# Fitting an antibody to a histidine phosphatase family protein

A surface that mixes exposed aromatic rings with arginines and histidines poses two problems at once. A binder has to cover the greasy side chains while finding partners for the polar groups it takes away from water. The target here, a histidine phosphatase family protein from Micromonosporaceae, offered such a site, formed largely by helices. The binder was an antibody Fv.

Target sequence: MARTLLYLVRHGEQDPALGHSTDGGLSERGRRQADRLGRRLADDVLDHAPQPDEDAVGLRAAVDHFGADSAEDRYELVVTHNFVIGWFVRHVLDAPTWRWMSLNQENCGLTIVRWDTNRPPALVCFNDIGHL

Starting design: VH: QVQLVQSGAEVKKPGSSVKVSCKASGGSIYDMLISWVRQAPGQGLEWMGGIVSLLREENYAQKFQGRVTITADESSAYMELSSLRSEDTAVYYCATIDLDEGYGGFFYWGQGTLVTVSS VL: DIQMTQSPSTLSASVGDRVTITCRASQNVYDYLAWYQQKPGKAPNLLIYKADNLNTGVPSRFSGSGSGTEFTLTISSLQPDDLATYYCQQLKPPPTFGQGTKVEVK

A model of the two together, with the target as the first chain:
Amino acid sequence: MARTLLYLVRHGEQDPALGHSTDGGLSERGRRQADRLGRRLADDVLDHAPQPDEDAVGLRAAVDHFGADSAEDRYELVVTHNFVIGWFVRHVLDAPTWRWMSLNQENCGLTIVRWDTNRPPALVCFNDIGHL
Amino acid sequence: QVQLVQSGAEVKKPGSSVKVSCKASGGSIYDMLISWVRQAPGQGLEWMGGIVSLLREENYAQKFQGRVTITADESSAYMELSSLRSEDTAVYYCATIDLDEGYGGFFYWGQGTLVTVSS
Amino acid sequence: DIQMTQSPSTLSASVGDRVTITCRASQNVYDYLAWYQQKPGKAPNLLIYKADNLNTGVPSRFSGSGSGTEFTLTISSLQPDDLATYYCQQLKPPPTFGQGTKVEVK
Repeated sequence: MARTLLYLVRHGEQDPALGHSTDGGLSERGRRQADRLGRRLADDVLDHAPQPDEDAVGLRAAVDHFGADSAEDRYELVVTHNFVIGWFVRHVLDAPTWRWMSLNQENCGLTIVRWDTNRPPALVCFNDIGHL
Repeated sequence: QVQLVQSGAEVKKPGSSVKVSCKASGGSIYDMLISWVRQAPGQGLEWMGGIVSLLREENYAQKFQGRVTITADESSAYMELSSLRSEDTAVYYCATIDLDEGYGGFFYWGQGTLVTVSS
Repeated sequence: DIQMTQSPSTLSASVGDRVTITCRASQNVYDYLAWYQQKPGKAPNLLIYKADNLNTGVPSRFSGSGSGTEFTLTISSLQPDDLATYYCQQLKPPPTFGQGTKVEVK
């Protein structure tokens, strides 16, 4: 039985004064959050720190593989926004549409969804900030 | 900063269809909730429907069910309204939530697209 | 669908006046309510989100209050720039707007 793990993270705190920069416009606190998240993810089987500005194309690819059977374990990491994660978790749990508005997470909070072959998706954790 | 830029004004005959586009910059359409809102001359705002492209989830106001189709690609969202009538003359807006704070309103709006339906 | 009823439909006031616009929902919408300002020929502009949070760049004379089914937008001291139409919107699906309040400056 193969499984897929999707790691969903909210980007680090942004500095409105910086605008678009090479670090995605993160505040100093946002950079520390991203660094702490990277260290946490290294312990969880990922080979590198997450990129703070990964685009939605990566999340779309992960969603397209949603529930698909696989011969081997798969790990996907997506860095995105608060309400993208909330809407996805609402979808995974098949909750009424308006309940996405109740699903909030902190900057660099970690959410994990799991698929096992022939089982419904499971929410493993939501907004885990223990690494911060 | 998200910016939404809509296609230009259209003049249409009754019975035809119109397709209005909404292009996003400063973010990907795939991680947006795009809503469509229209406003007839001198009238209020009316929500028509919306799409979460990432999840391929659309929803429509009951009034427009069967006549409106909302779609998206990598760069743009689209609203198509069929079987046009003169009362469909309106300015059509696309709008979206703020992706980090947005459960309380539509923070970003396109400039609007005037669609005029006349014979 | 949740019906949103604004009052008054039209309001005329002098510069410096305190202006109050109310919005009533046919069902409980918790705090999922927004207020917009719209000037002629322009897209709506978000003033208040989540019932009482002021959007960035909106003057502090604007405030929102209420929860559940009764909501109020207040302009503490009306300015000439506040000549506009104001809309409330509830955000439970399907989102719906009030019919609008046109504010005129005497």

Every structure and outcome below was a computer model's prediction, not a laboratory measurement. Binder residues are marked HC (heavy chain) or LC (light chain) and numbered sequentially along each chain; unmarked residues belong to the target.

At the start, HC CDR-H2 lay against Arg60 and Trp87, CDR-H3 reached Arg10 and the stretch from His81 to Phe83, and the LC loops met Trp98 and Met101. Each mutation was made on the best design so far.

## 1. HC tyrosine 30 to tryptophan

HC Tyr30, in CDR-H1, only grazed Arg60. The tryptophan design was predicted to match the starting antibody in binding. The larger ring packed against Arg60, and HC Leu99 picked up Val84, but this extra contact apparently added little. Tyrosine stayed.

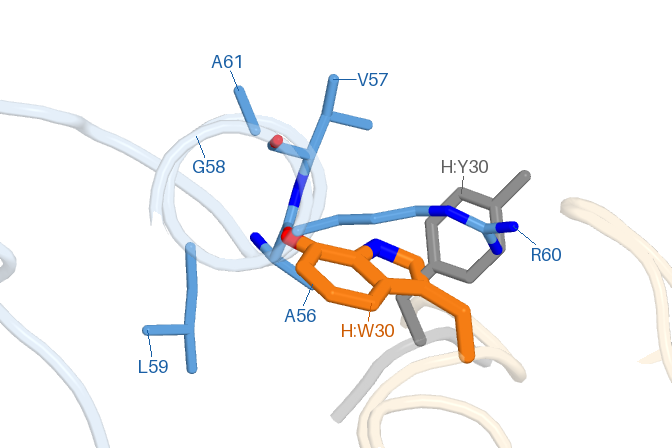
HC tyrosine 30 to tryptophan near Leu59 and Arg60, with the old side chain gray, the new one orange and target residues blue. Dashes in these pictures mark polar contacts in a single prediction; the text follows the consensus of the predictions, so the two can differ.

## 2. HC glutamate 57 to asparagine

HC Glu57, in CDR-H2, hydrogen-bonded to Trp87 and His91 and formed a salt bridge with Arg90. Given asparagine, the design was expected to equal the best so far. The shorter, neutral side chain held no steady contact. The glutamate's bonds may have barely repaid the cost of shedding water. The mutation was not kept.

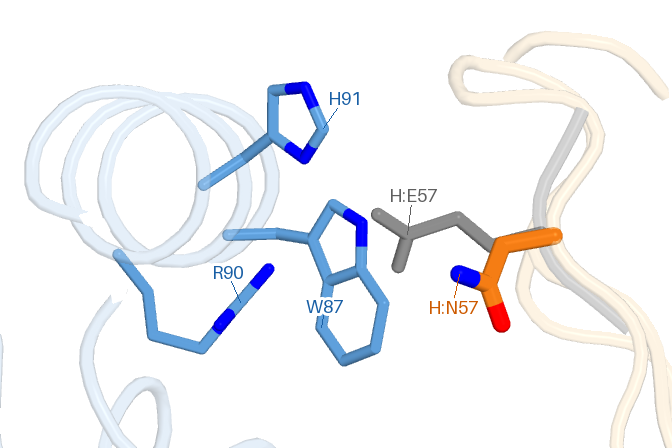
HC glutamate 57 to asparagine, with Trp87, Arg90 and His91.

## 3. HC serine 53 to valine

HC Ser53, in CDR-H2, hydrogen-bonded to Arg60 through its backbone. When valine was modeled, the complex was essentially unaffected. The valine made no lasting contact, while HC Leu99 gained packing on Trp87. The lost bond seemed dispensable, though the serine was retained.

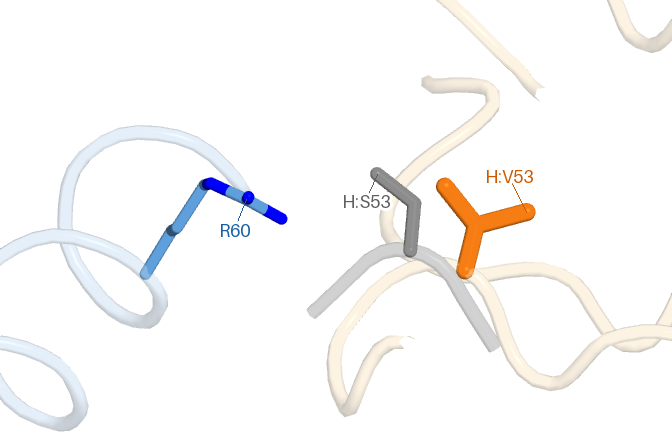
HC serine 53 to valine, beside Arg60.

## 4. HC glycine 102 to tryptophan

HC Gly102, in CDR-H3, just brushed Trp100. Modeling suggested that with tryptophan the binder retained about the same affinity. The indole packed on Met101 and Asn104 and hydrogen-bonded to Asn104. However, HC Asp100 lost its packing on Arg10 and HC Tyr103 came off Trp100, so gains and losses may have canceled. Glycine stayed.

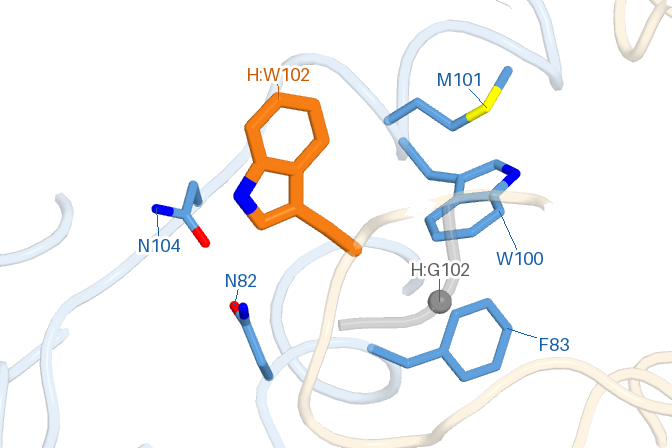
HC glycine 102 to tryptophan, with Trp100, Met101 and Asn104.

## 5. HC serine 53 to threonine

Threonine offered a hydroxyl on a branched side chain in place of HC Ser53, whose backbone bonded to Arg60. Bearing it, the binder was predicted to bind with unchanged strength. Like valine, it had no steady contact, though HC Leu33 reached Trp100. This position again appeared to contribute little, and the starting design remained the best so far.

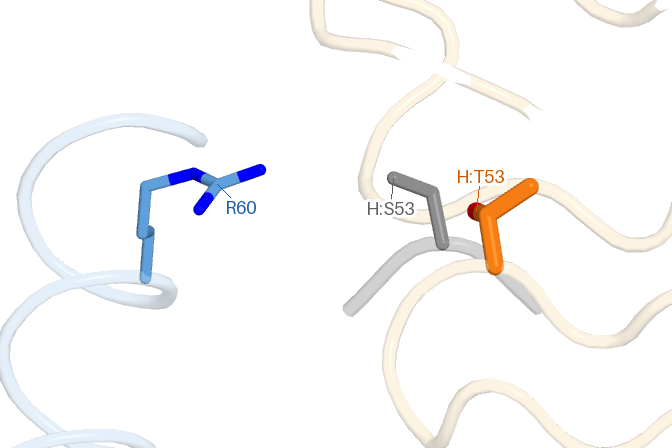
HC serine 53 to threonine, beside Arg60.

## 6. LC leucine 91 to proline

LC Leu91, in CDR-L3, made only glancing contact with Met101. The proline design was predicted to outperform the best so far, and the mutation was carried forward.

The proline ring packed on Met101. Elsewhere, HC Ser53 added a hydrogen bond to Arg60 and HC Ile97 reached Trp87, while HC Tyr103 left Trp100. Proline restricts the backbone, and it may have steadied this already proline-rich loop while giving the flexible methionine a compact nonpolar surface to rest on.

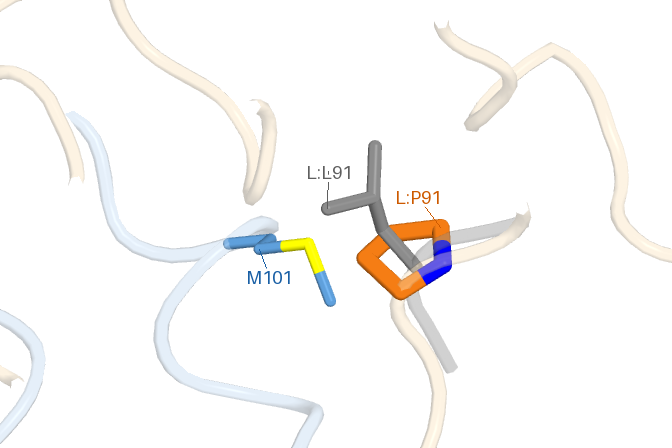
LC leucine 91 to proline, beside Met101.

## 7. HC leucine 55 to serine

HC Leu55, in CDR-H2, packed on Trp87 and His91. With serine, the design was expected to bind about as well as the best so far. Serine still touched Trp87 but not His91, and the salt bridge from HC Arg56 to Asp64 disappeared. HC Leu54 gained contact with Trp87, perhaps compensating for the missing bulk. Leucine stayed.

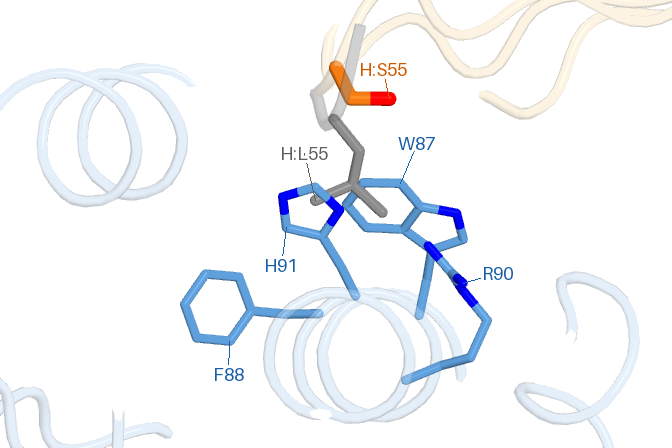
HC leucine 55 to serine, with Trp87, Phe88 and His91.

## 8. HC leucine 54 to lysine

HC Leu54, in CDR-H2, packed against the helical residues Leu59 and Arg60. When lysine was modeled, the complex was destabilized, and the mutation was dropped.

The lysine lay against Ala56 and Val84 instead. Arg60 also lost its packing with HC Tyr30 and its hydrogen bonds with HC Ser53. A positive charge probably suited this spot poorly, since it replaced a nonpolar partner for Leu59 and sat near an arginine that already faced HC Arg56.

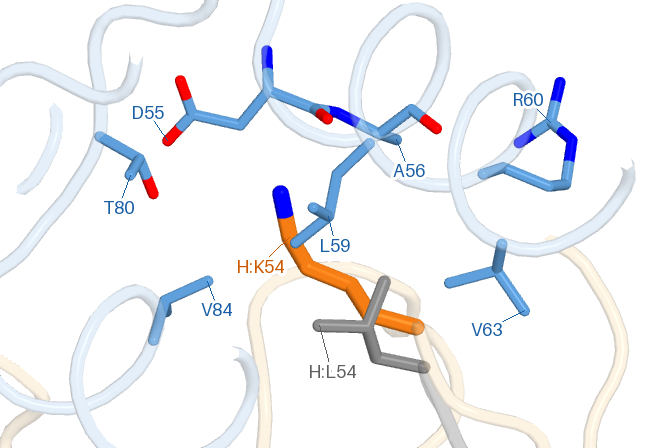
HC leucine 54 to lysine, with Ala56, Leu59, Arg60 and Val84.

## 9. HC aspartate 100 to asparagine

HC Asp100, in CDR-H3, formed a salt bridge with Arg10 and hydrogen bonds with His11, His81 and Asn82. Modeling suggested that the asparagine design held on to its affinity. The amide hydrogen-bonded to Arg10 and kept the bonds to His81 and Asn82, though not His11. Shape and hydrogen bonding therefore seemed to matter more than charge. Aspartate was retained.

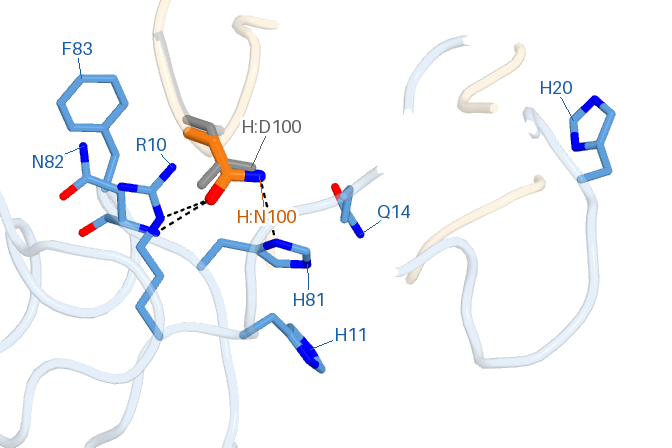
HC aspartate 100 to asparagine, with Arg10, His11, His81 and Asn82.

## 10. HC aspartate 31 to valine

HC Asp31, in CDR-H1, lightly touched Val84 and Trp87 in the best design so far. With valine, predicted binding strength was about the same. The new side chain packed on Val84, a reasonable nonpolar pairing but perhaps too small a patch to matter. It was not kept.

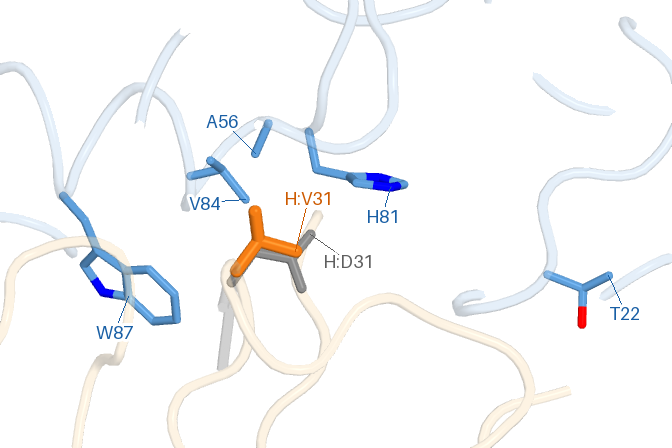
HC aspartate 31 to valine, with Ala56, Val84 and Trp87.

## 11. HC leucine 55 to aspartate

This mutation put a negative charge where HC Leu55 had packed on Trp87 and His91. The design was predicted to match the best so far. Aspartate kept contact with Trp87, but the binder shifted on the target, and HC Leu33 and HC Val52 both left that ring. The contacts did not explain why this cost nothing. Leucine stayed.

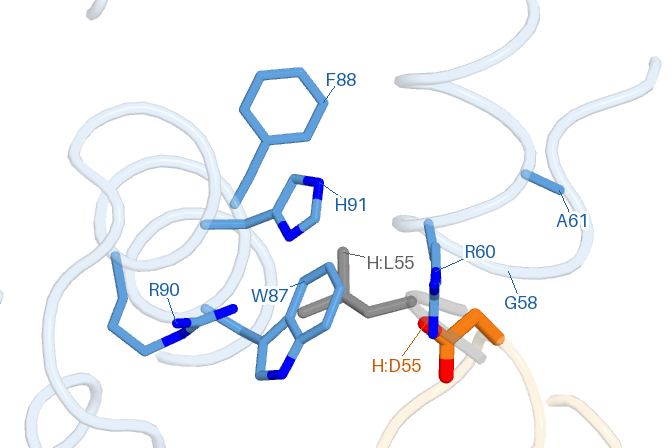
HC leucine 55 to aspartate, with Trp87, Arg90 and His91.

## 12. HC leucine 55 to phenylalanine

Here an aromatic ring replaced HC Leu55 against Trp87 and His91. The design was expected to equal the best so far. Phenylalanine covered both and reached Phe88, while HC Ile97 lost Trp87 and HC Leu54 lost Arg60. With small, charged and aromatic residues all faring alike, the position appeared permissive. Leucine was again retained.

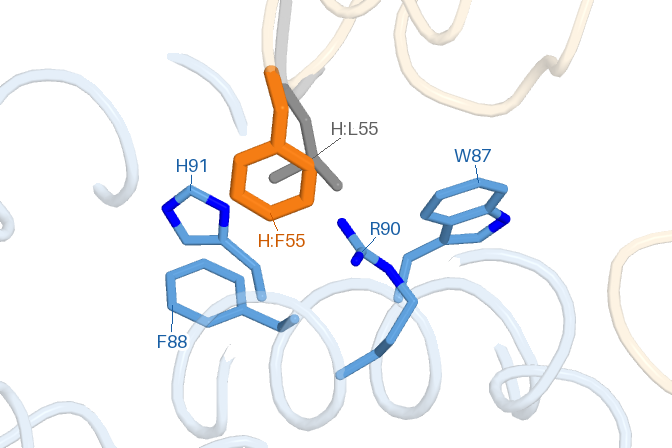
HC leucine 55 to phenylalanine, with Trp87, Phe88 and His91.

## 13. LC proline 93 to lysine

LC Pro93, in CDR-L3, packed on Trp98. When lysine was modeled, the stability of the complex hardly changed. The lysine only skimmed Thr97 and Trp98. Other LC residues, including LC Tyr32 and LC Lys92, probably covered that tryptophan well enough. The mutation was not carried forward.

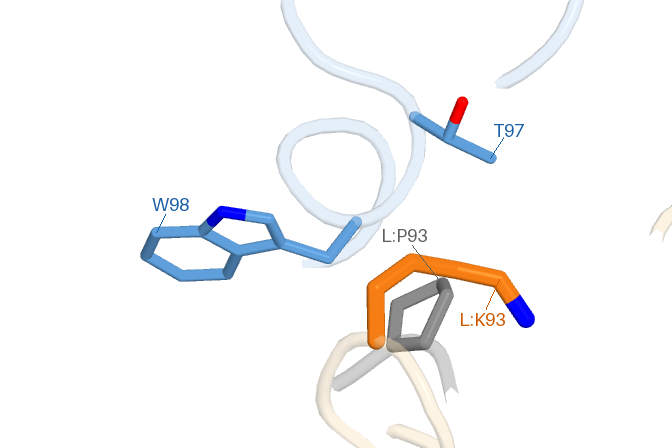
LC proline 93 to lysine, with Thr97 and Trp98.

## 14. HC glutamate 101 to asparagine

HC Glu101, in CDR-H3, scarcely touched Phe83. Modeling suggested that asparagine left affinity about where it was. It made only faint contact with Arg10 and Phe83. Around Arg60, HC Glu74 gained a salt bridge while HC Ser53 and HC Leu54 lost their contacts. Neither side chain at this position seemed engaged enough to matter, and glutamate stayed.

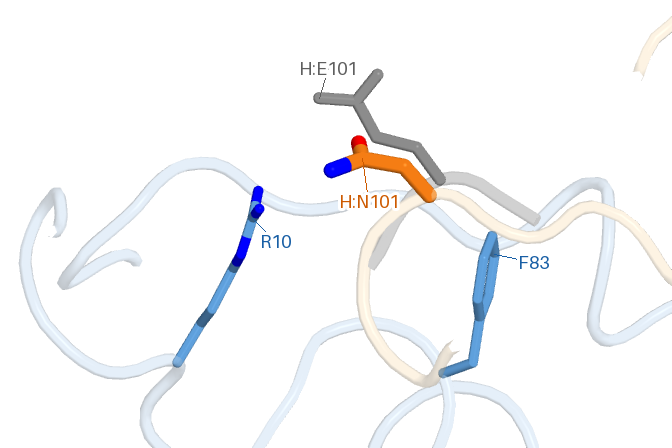
HC glutamate 101 to asparagine, with Arg10 and Phe83.

## 15. HC glycine 102 to asparagine

In the best design so far, HC Gly102 only grazed Phe83. Bearing asparagine, the binder was predicted to bind more strongly, and the mutation was kept.

The asparagine hydrogen-bonded to the backbone of Met101 and packed on Met101 and Asn104. HC Leu33 moved from Trp87 to Phe83, HC Glu57 engaged Trp87, and HC Ile97 lost Trp87 and Trp100. Tryptophan had reached Met101 and Asn104 without benefit, so a compact amide bonding to the backbone may have made the difference. That comparison was imperfect, because tryptophan was tried before LC Pro91 was present.

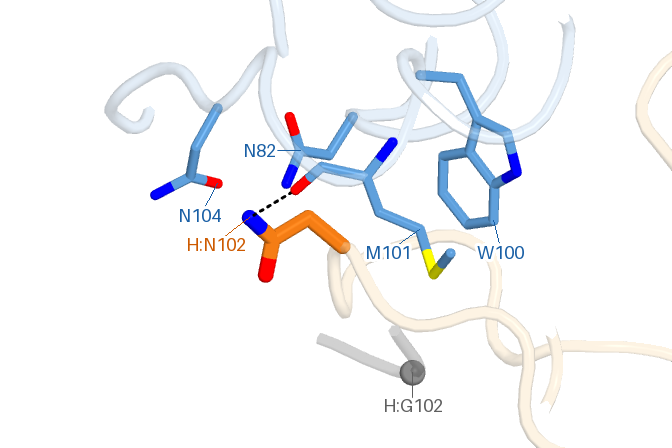
HC glycine 102 to asparagine, with Trp100, Met101 and Asn104, and the earlier binder overlaid on the new pose.

## The best design and what the target wanted

The best design overall carried LC leucine 91 to proline and HC glycine 102 to asparagine. It was predicted to bind far better than the starting antibody, although confidence in its modeled interface was only moderate.

Final design: VH: QVQLVQSGAEVKKPGSSVKVSCKASGGSIYDMLISWVRQAPGQGLEWMGGIVSLLREENYAQKFQGRVTITADESSAYMELSSLRSEDTAVYYCATIDLDENYGGFFYWGQGTLVTVSS VL: DIQMTQSPSTLSASVGDRVTITCRASQNVYDYLAWYQQKPGKAPNLLIYKADNLNTGVPSRFSGSGSGTEFTLTISSLQPDDLATYYCQQPKPPPTFGQGTKVEVK

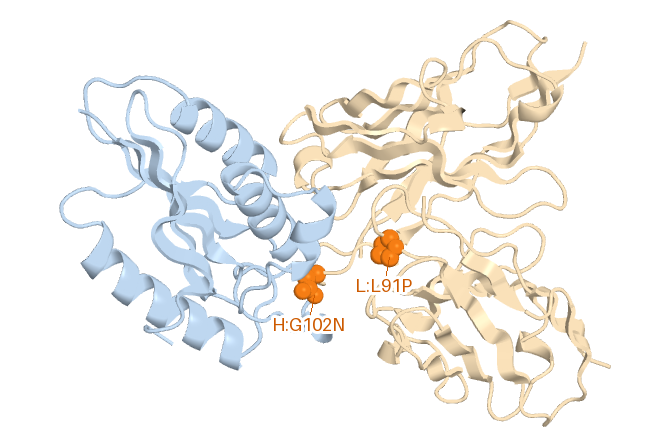
The whole final complex, with the target pale blue, the binder pale orange and the mutated side chains as orange spheres.

The predictions favored compact residues around Met101: a proline at LC 91 to pack against its side chain, and an asparagine at HC 102 to bond to its backbone. They also favored leucine over lysine at HC 54, against Leu59 and Arg60. At HC 100, either aspartate or asparagine served the polar cluster of Arg10, His81 and Asn82.

The final model also relied on nonpolar cover for the exposed rings, from HC Leu33, HC Ile97 and HC Leu99 on Phe83, HC Val52 on Trp87, and LC Tyr32 on Trp98. HC Leu99 additionally paired its backbone with Asn82 and Phe83. These positions were never mutated, so their importance was inferred from contacts alone.

HC 30, 31, 53, 55, 57 and 101 and LC 93 tolerated the replacements tried without a predicted gain. The predictions argued against a positive charge at HC 54, and gave no reward for simply adding larger aromatic side chains.